Shaping an antibody against a Planktomarina DUF6477 protein

The starting design is an antibody Fv that sits against a mostly helical surface of its target, a DUF6477 family protein from Planktomarina, chiefly through its heavy chain. Every structure and every shift in binding described here is computed, not measured.

Target: MRHIELRLNTLKRPKLMLEAARNGLASYDPSRHLPGLLGGSLHRSKTGQLDCLLDIEETYNRLRKEKRAEYSPARHIRYLIAILAEYSSLKKT

Starting design: VH: QVQLVQSGAEVKKPGASVKVSCKASGYLFLISNISWVRQAPGQGLEWMGWIDPLYGKTSYNQKLQGRVTMTTDTSTSTAYMELRSLRSDDTAVYYCARETHEEGDAYDYWGQGTLVTVSS VL: DIVMTQSPDSLAVSLGERATINCKSSQSLYSSSRGKNYLTWYQQKPGQPPKLLIYWASTRASGVPDRFSGSGSGTDFTLTISSLQAEDVAVYYCQSTRSSAYTFGQGTKLEIK

Backbone model:
């Protein structure tokens, strides 16, 4: 928990991107969306799933900063949505 | 270098409203609740409510009789507390504070406080 | 709502001596899912915002001197300052965050005798 919170609090992303992720929360459904984001890591603990999502999101952020052709803003935002939603769910348990 | 910086002191008449701002920096605004706490001169701390910036969910102190509204603007990382139908006993210093889940929803960082004076 | 009652309302303690402040809640603050108590202690010096001292009833916040300790469980909690220093003159508050409505104790003023 403290490890995840520390990773999140050091996460620096464009304000418009974070706003888009926040707006996407209303349509987020973990049973539908999380399998496609995590793949094999879906069977990990909730903390392990969050670590995996954060690792992948970091890769997308590096691609964005490097202006790589394979960068997908839509997929990057989907990982941000999942991270925010899954952390909020973990806090409530 | 977490900071919560509040708007300046206000002087109001009874029946008016006040809206105090709290600008956050140095952390991810969306993941921590913001509480508002007030302190009348020479008195103790009174919890007013909290807001979850991620979902906009709130919890208010029922003793404030529905006179309080808390909001956020996530694009500016700013929390707001509006207190309506002001009375002289609303004269207090108003604080915002960041909650931390890992610390049992304790307030690890506080704003500097905003003095609101309500006088006829 | 959970009512938080501190005792005493004020106390005076000689430098280097032990200070003890009690906090009692009207309902248990223990969470079985967390295995911990939702009880927090704050220190407030004149003209300043409160400062976090102890969370989870007994865990010191970062930068808080070892002379501060918290204990208790359920409904009865204690803040202890083992060897009072001049800079410890302040008002001390306990707080419950056990429910969605948070509650402070009335505060305890600590002075040097």
């Amino acid at each position: 928990m403290r490890h995840i919170e520390l990773r999140l609090n050091t996460l620096k992303r464009p304000k418009l991107m974070l706003e888009a992720a926040r707006n996407g929360l209303a349509s987020y459904d973990p049973s539908r969306h999380l399998p496609g984001l995590l793949g094999g890591s879906l069977h990990r603990s909730k903390t392990g799933q969050l670590d995996c999502l954060l690792d992948i999101e970091e890769t997308y952020n590096r691609l964005r900063k490097e202006k790589r052709a394979e960068y997908s803003p839509a997929r990057h935002i989907r990982y941000l949505i999942a991270i925010l939603a899954e952390y909020s769910s973990l806090k409530k348990t | 270098q977490v900071q919560l910086v509040q708007s300046g002191a206000e002087v109001k008449k009874p029946g008016a409203s006040v809206k105090v701002s709290c600008k956050a920096s140095g952390y991810l605004f969306l993941i921590s609740n913001i509480s508002w706490v007030r302190q009348a001169p020479g008195q103790g701390l009174e919890w007013m409510g909290w807001i979850d910036p991620l979902y906009g969910k709130t919890s208010y102190n029922q003793k404030l009789q529905g006179r309080v509204t808390m909001t956020t603007d996530t694009s500016t990382s700013t929390a707001y507390m509006e207190l309506r139908s002001l009375r002289s006993d609303d004269t207090a210093v108003y604080y915002c504070a960041r909650e931390t889940h890992e610390e049992g929803d304790a307030y690890d960082y506080w704003g500097q406080g905003t003095l609101v004076t309500v006088s006829s | 709502d959970i009512v938080m009652t501190q005792s005493p309302d004020s106390l005076a303690v000689s430098l280097g001596e032990r200070a003890t402040i009690n906090c009692k809640s009207s309902q248990s603050l223990y969470s079985s899912s967390r295995g911990k108590n939702y009880l927090t202690w704050y220190q407030q010096k004149p003209g300043q915002p409160p400062k976090l001292l102890i969370y989870w009833a007994s865990t010191r916040a970062s930068g808080v001197p070892d002379r501060f300790s918290g204990s208790g469980s359920g409904t009865d909690f204690t803040l202890t300052i083992s060897s009072l220093q001049a800079e410890d003159v302040a008002v001390y508050y306990c707080q419950s965050t056990r429910s969605s409505a948070y509650t402070f104790g009335q505060g305890t003023k600590l002075e040097i005798k």

H: and L: mark the antibody's heavy and light chains, and residues without a prefix belong to the target. Numbering runs sequentially along each chain.

In CDR-H1, H:L28 and H:I31 rest on target L8, L18 and Y87. In CDR-H2, H:L54 and H:Y55 cover L25, and H:L54 also reaches L84. CDR-H3 meets the target's N-terminus and K91, while L:R34 hydrogen-bonds to the K91 backbone. Each step mutates the best design so far, called the parent.

Problem 1. H:Y27F removes the hydroxyl from a ring lying against target N9, H:Y55G deletes the side chain covering L25, and L:S33L enlarges a serine that grazes T93. In which direction does predicted affinity shift?

Solution. Downward, and steeply. The variant cannot be placed reliably on the target. Uncovering L25 is a plausible cost, but the three mutations cannot be judged separately.

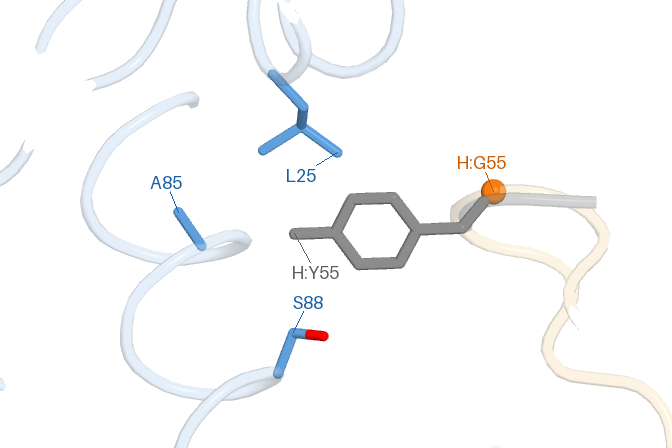
H:Y55G is shown near target L25, A85 and S88, with the old side chain gray, the new residue orange and target residues blue. Dashes in these pictures mark polar contacts in a single prediction; some don't hold up in repeat predictions, and the text doesn't count them.

Problem 2. L:S33M puts a long, nonpolar methionine in place of the CDR-L1 serine that brushes target T93. Is this variant predicted to be a poorer binder than the parent?

Solution. Yes, a far poorer one, with no dependable bound structure. The loop may need a small or polar residue here, although so faint a contact does not explain so large a loss.

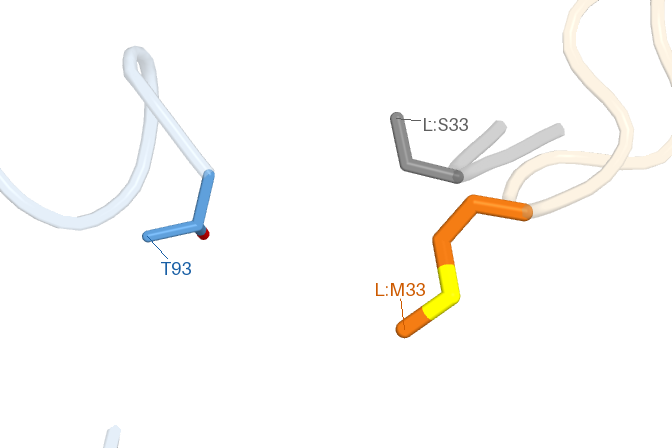
L:S33M is overlaid on the parent's pose beside target T93.

Problem 3. H:L30F changes a leucine resting on target R22. H:L54V shortens the leucine that touches L25 and L84 and whose backbone hydrogen-bonds to R22, and H:G56N replaces a glycine just within reach of R22. Does the modelled antibody become less sticky?

Solution. Yes, it is predicted to be much less sticky, and its placement is uncertain. Valine may fall short of the two target leucines, though either other mutation could be responsible.

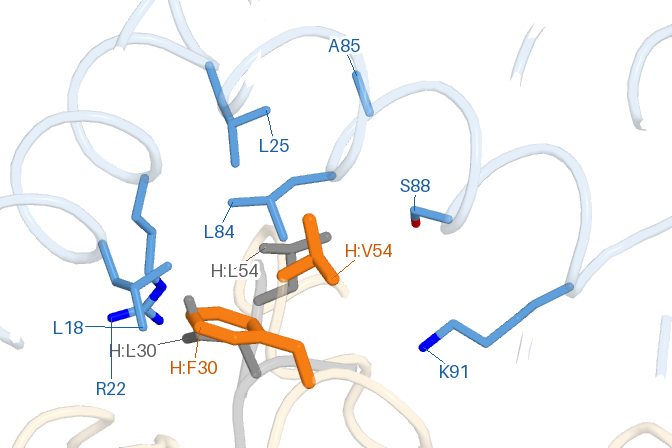
H:L54V and H:L30F appear with target L18, R22, L25 and L84.

Problem 4. H:E102D shortens an acidic CDR-H3 side chain by one carbon. The glutamate lies against target M1, R2 and the similarly charged E5, and hydrogen-bonds to the R2 backbone. Would you expect the mutation to destabilise the complex?

Solution. No, the complex is predicted to be more stable, and this variant becomes the parent. Aspartate keeps the contacts with M1 and R2, including the hydrogen bond, but no longer presses on E5. The shorter reach may ease repulsion, although the two negative charges remain close.

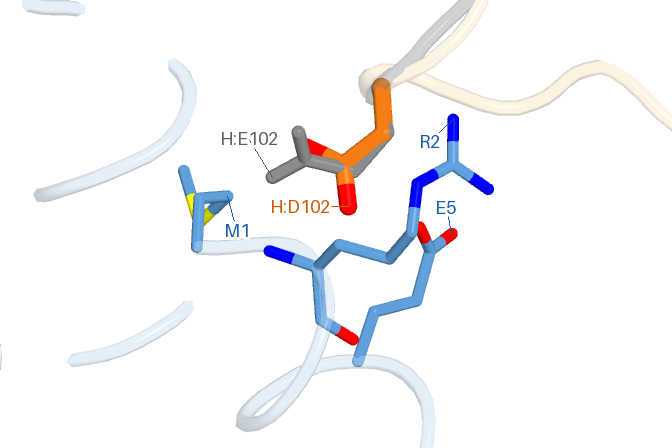
H:E102D is shown with target M1, R2 and E5.

Problem 5. H:L54S puts a small polar residue where leucine meets target L25 and L84. H:D102T removes the charge beside M1, R2 and E5, and L:Y55F removes a framework hydroxyl that hydrogen-bonds to R2. Do these mutations reduce affinity?

Solution. Yes, computed affinity decreases sharply, and no trustworthy pose emerges. Losing a nonpolar contact and a hydrogen bond together could account for this, but the share of each mutation is unknown.

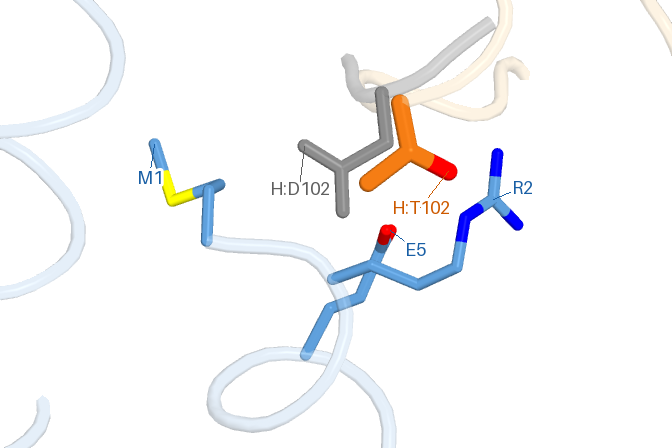
H:D102T is overlaid on the parent's pose near target M1, R2 and E5.

Problem 6. H:L54I moves the branch point of the side chain on target L25 and L84, H:Y55F takes the hydroxyl off the ring on L25, and H:R98M neutralises a CDR-H3 residue that skims N9. How does predicted affinity change?

Solution. It falls a long way, leaving the binding geometry unresolved. The patch around L25 may demand a particular shape as well as nonpolar character, or H:R98 may support its own loop.

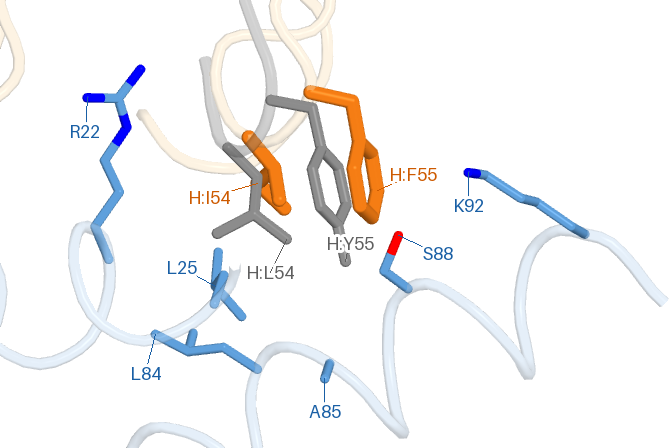
H:L54I and H:Y55F are overlaid on the parent's pose by target R22, L25, L84 and S88.

Problem 7. H:L30Y puts a hydroxyl-bearing ring where leucine leans on target R22. H:D52E lengthens a CDR-H2 residue with no consistent target contact, and L:R34K replaces an arginine that hydrogen-bonds to the backbones of K91 and T93. Which way does predicted affinity move?

Solution. Upward, and all three mutations join H:E102D in the new parent. H:Y30 lies across L18, E19 and R22 and hydrogen-bonds to E19. H:E52 just reaches S88, while L:K34 makes no lasting contact.

Elsewhere, H:S77 and the H:T74 backbone gain hydrogen bonds to K15, and the H:H101 backbone gains one to E5. The backbone bond from H:P53 to R22 goes, as does CDR-H3 packing against M1. Tyrosine is an appealing explanation, since its ring can cover nonpolar atoms while its hydroxyl meets an acid, but it is not tested alone.

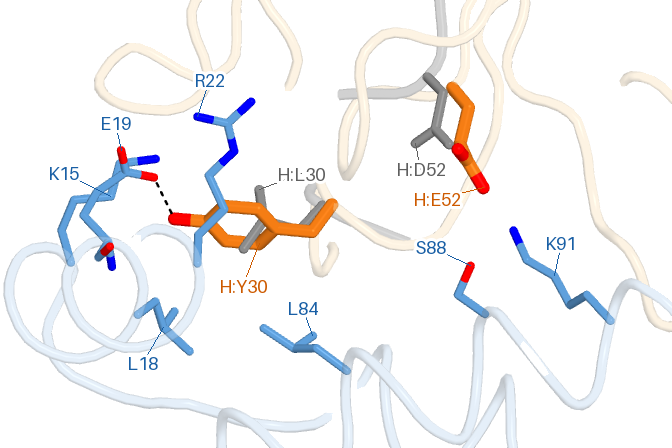
H:L30Y and H:D52E appear with target K15, L18, E19, R22 and S88.

Problem 8. H:T100Q gives a longer polar side chain to a CDR-H3 position in marginal contact with target E5. Should this variant be a poorer binder than the parent?

Solution. Yes, it is predicted to be much poorer. Glutamine only brushes E5 and N9. H:D102 regains its contact with M1 and its bond to the R2 backbone, but the hydrogen bonds from the H:L28 backbone to N9 and from H:T74 and H:S77 to K15 disappear. The larger residue may nudge the antibody toward the target's N-terminus at the expense of more useful contacts.

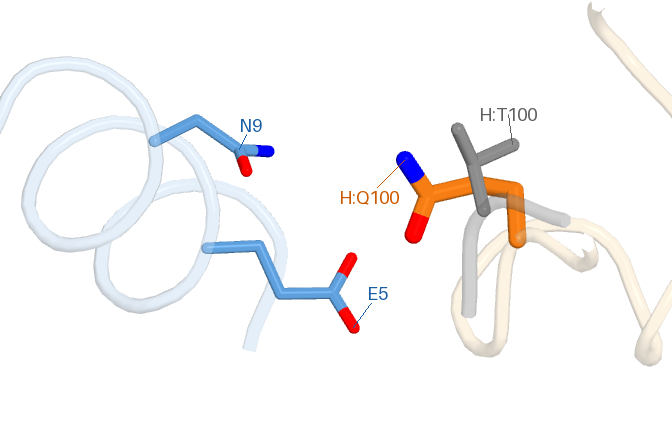
H:T100Q is shown beside target E5 and N9.

Problem 9. H:L28Y enlarges the leucine that nestles against target L8 and L18 and bonds through its backbone to N9. H:L54V trims the side chain on L25 and L84, and H:R98K keeps a positive charge at the fringe of N9. Is the antibody likely to become less sticky?

Solution. Yes, far less sticky by prediction, with no clear docking position. Tyrosine may crowd one nonpolar site while valine underfills the other, though this step isolates neither effect.

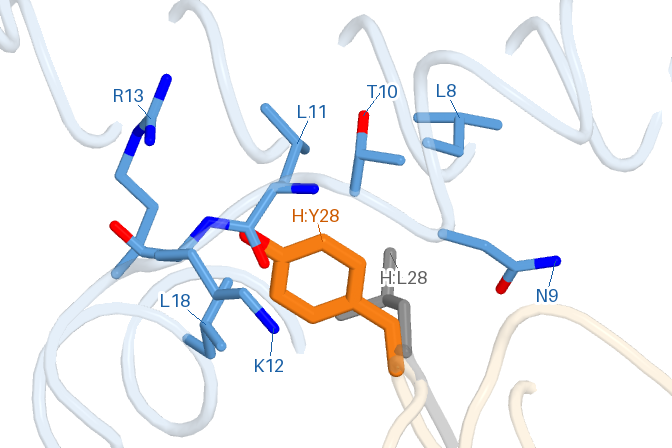
H:L28Y is overlaid on the parent's pose among target L8, N9, L11 and L18.

Problem 10. H:I31R brings a charge to the position that touches target L8 and Y87 and bonds through its backbone to K91. H:Y55Q swaps the ring on L25 for an amide, and H:E99N neutralises a residue grazing E5. Would you expect a less stable complex?

Solution. Yes, the modelled complex is strongly destabilised, and its contacts cannot be read reliably. One likely cost is that charged and polar groups replace side chains that cover nonpolar surface.

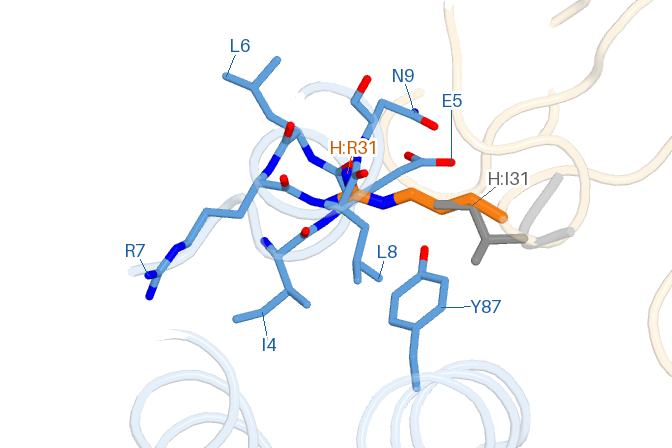
H:I31R is overlaid on the parent's pose near target E5, L8, N9 and Y87.

Problem 11. H:L28T substitutes a smaller, partly polar residue for the leucine on target L8 and L18. Does it reduce affinity?

Solution. Yes, predicted affinity decreases greatly, and no convincing pose is found. This time the loss belongs to a single mutation. Threonine probably lacks the reach and nonpolar surface to bridge the two target leucines.

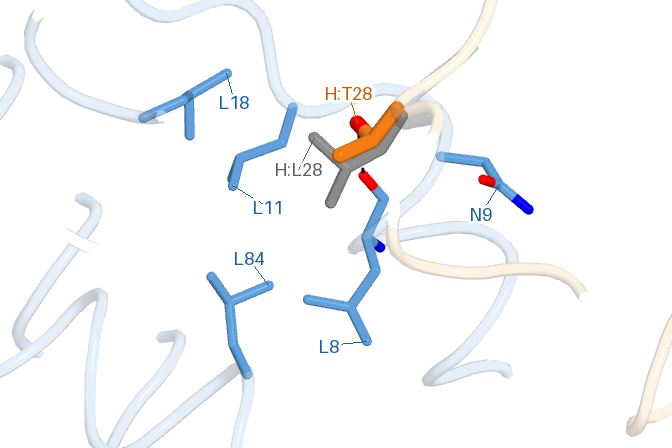
H:L28T appears with target L8, N9, L11, L18 and L84.

Problem 12. H:G26A adds a methyl group to a glycine that skims target N9, and H:L28D puts an acid in place of the leucine on L8 and L18. H:D102E restores glutamate where aspartate now touches E5 and bonds to it through the backbone. What happens to predicted affinity?

Solution. It drops heavily, and the bound arrangement is in doubt. Burying a charge between leucines is probably costly, and the return to glutamate may add to the loss, in line with step 4.

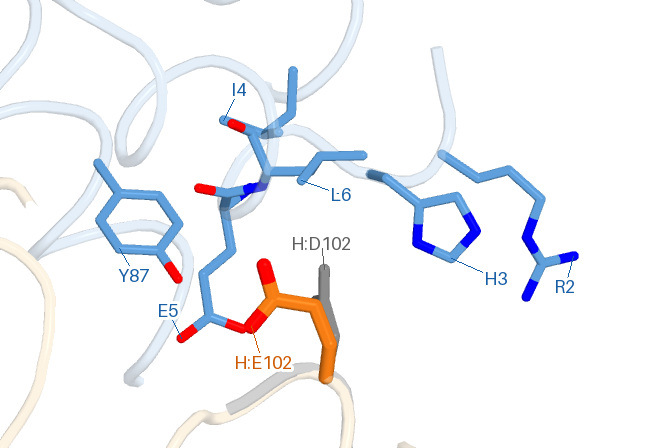
H:D102E is overlaid on the parent's pose near target R2, H3, E5 and Y87.

Problem 13. H:I31A shrinks the side chain on target L8 and Y87, H:P53N replaces a proline in slight contact with R22, and H:Y55R puts a charge where the ring covers L25. In which direction should affinity shift?

Solution. Far downward in the prediction, without a reliable placement. Reduced nonpolar contact and a more flexible CDR-H2 are both possible causes.

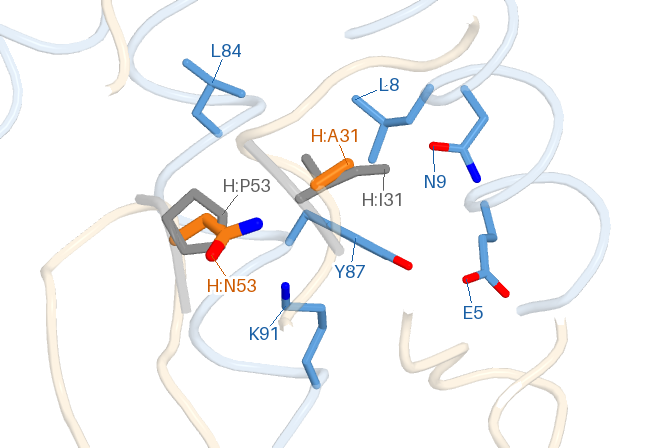
H:I31A and H:P53N are shown with target L8, L84, Y87 and K91.

Problem 14. H:Y30R replaces the tyrosine spanning target L18, E19 and R22, H:Y55H offers L25 a smaller, more polar ring, and H:D102L makes the residue against E5 nonpolar. Is the variant expected to bind more poorly than the parent?

Solution. Yes, it is expected to bind much more poorly, and its pose is unsettled. Arginine could pair with E19, but it would also face the positive R22. That repulsion is only a candidate, since two other contact residues change with it.

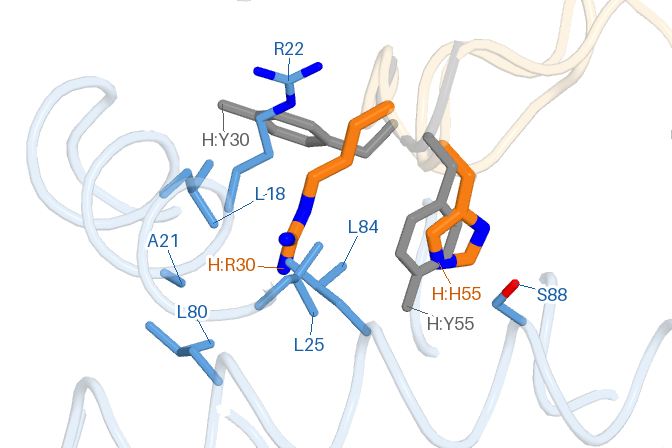
H:Y30R and H:Y55H are overlaid on the parent's pose by target L18, R22, L25 and L84.

Problem 15. H:Y55W exchanges the tyrosine on target L25 for a larger double ring. Does the modelled antibody become less sticky?

Solution. Yes, its predicted grip is much weaker, and no secure pose remains. Tryptophan may be too bulky here, or the tyrosine hydroxyl may matter in a way the contacts do not reveal. An aromatic ring alone seems insufficient.

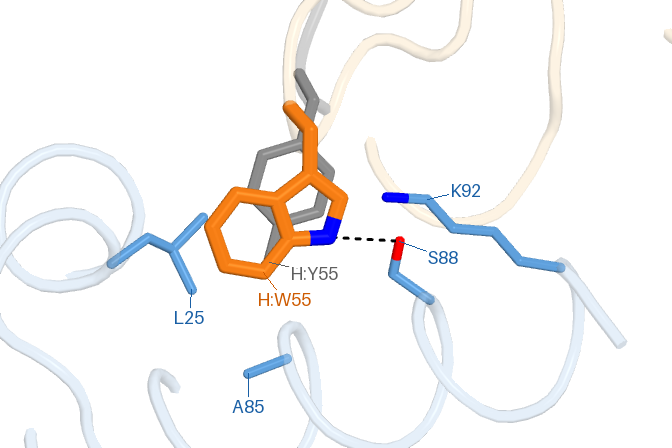
H:Y55W appears with target L25, A85, S88 and K92.

The best design overall comes from step 7 and carries H:L30Y, H:D52E, H:E102D and L:R34K. It is predicted to bind far better than the start, and its interface is modelled with confidence.

Final design: VH: QVQLVQSGAEVKKPGASVKVSCKASGYLFYISNISWVRQAPGQGLEWMGWIEPLYGKTSYNQKLQGRVTMTTDTSTSTAYMELRSLRSDDTAVYYCARETHDEGDAYDYWGQGTLVTVSS VL: DIVMTQSPDSLAVSLGERATINCKSSQSLYSSSKGKNYLTWYQQKPGQPPKLLIYWASTRASGVPDRFSGSGSGTDFTLTISSLQAEDVAVYYCQSTRSSAYTFGQGTKLEIK

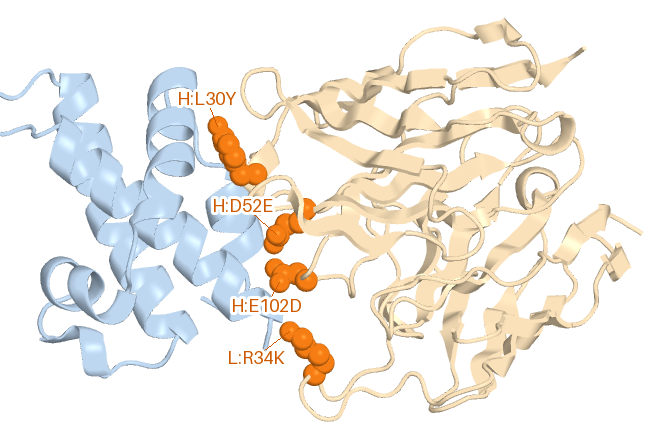
The final complex is shown with the target pale blue, the antibody pale orange and the side chains that differ from the start as orange spheres.

Against this target, the predictions favor closely fitted nonpolar contacts from the heavy chain: H:L28 on L8 and L18, H:I31 on L8 and Y87, H:L54 on L25 and L84, and H:Y55 on L25. Single mutations support keeping H:L28 and H:Y55, whereas the case for H:I31 and H:L54 rests on combined changes.

Around that core, they favor the short acid H:D102 near E5 and, with less certainty about individual credit, H:Y30 reaching E19 and small hydroxyl-bearing framework residues, H:T74 and H:S77, bonding along K15 and E19. They argue against shrinking, enlarging or charging the core side chains, and against longer residues such as glutamine for H:T100 or methionine for L:S33, even though those positions scarcely meet the target.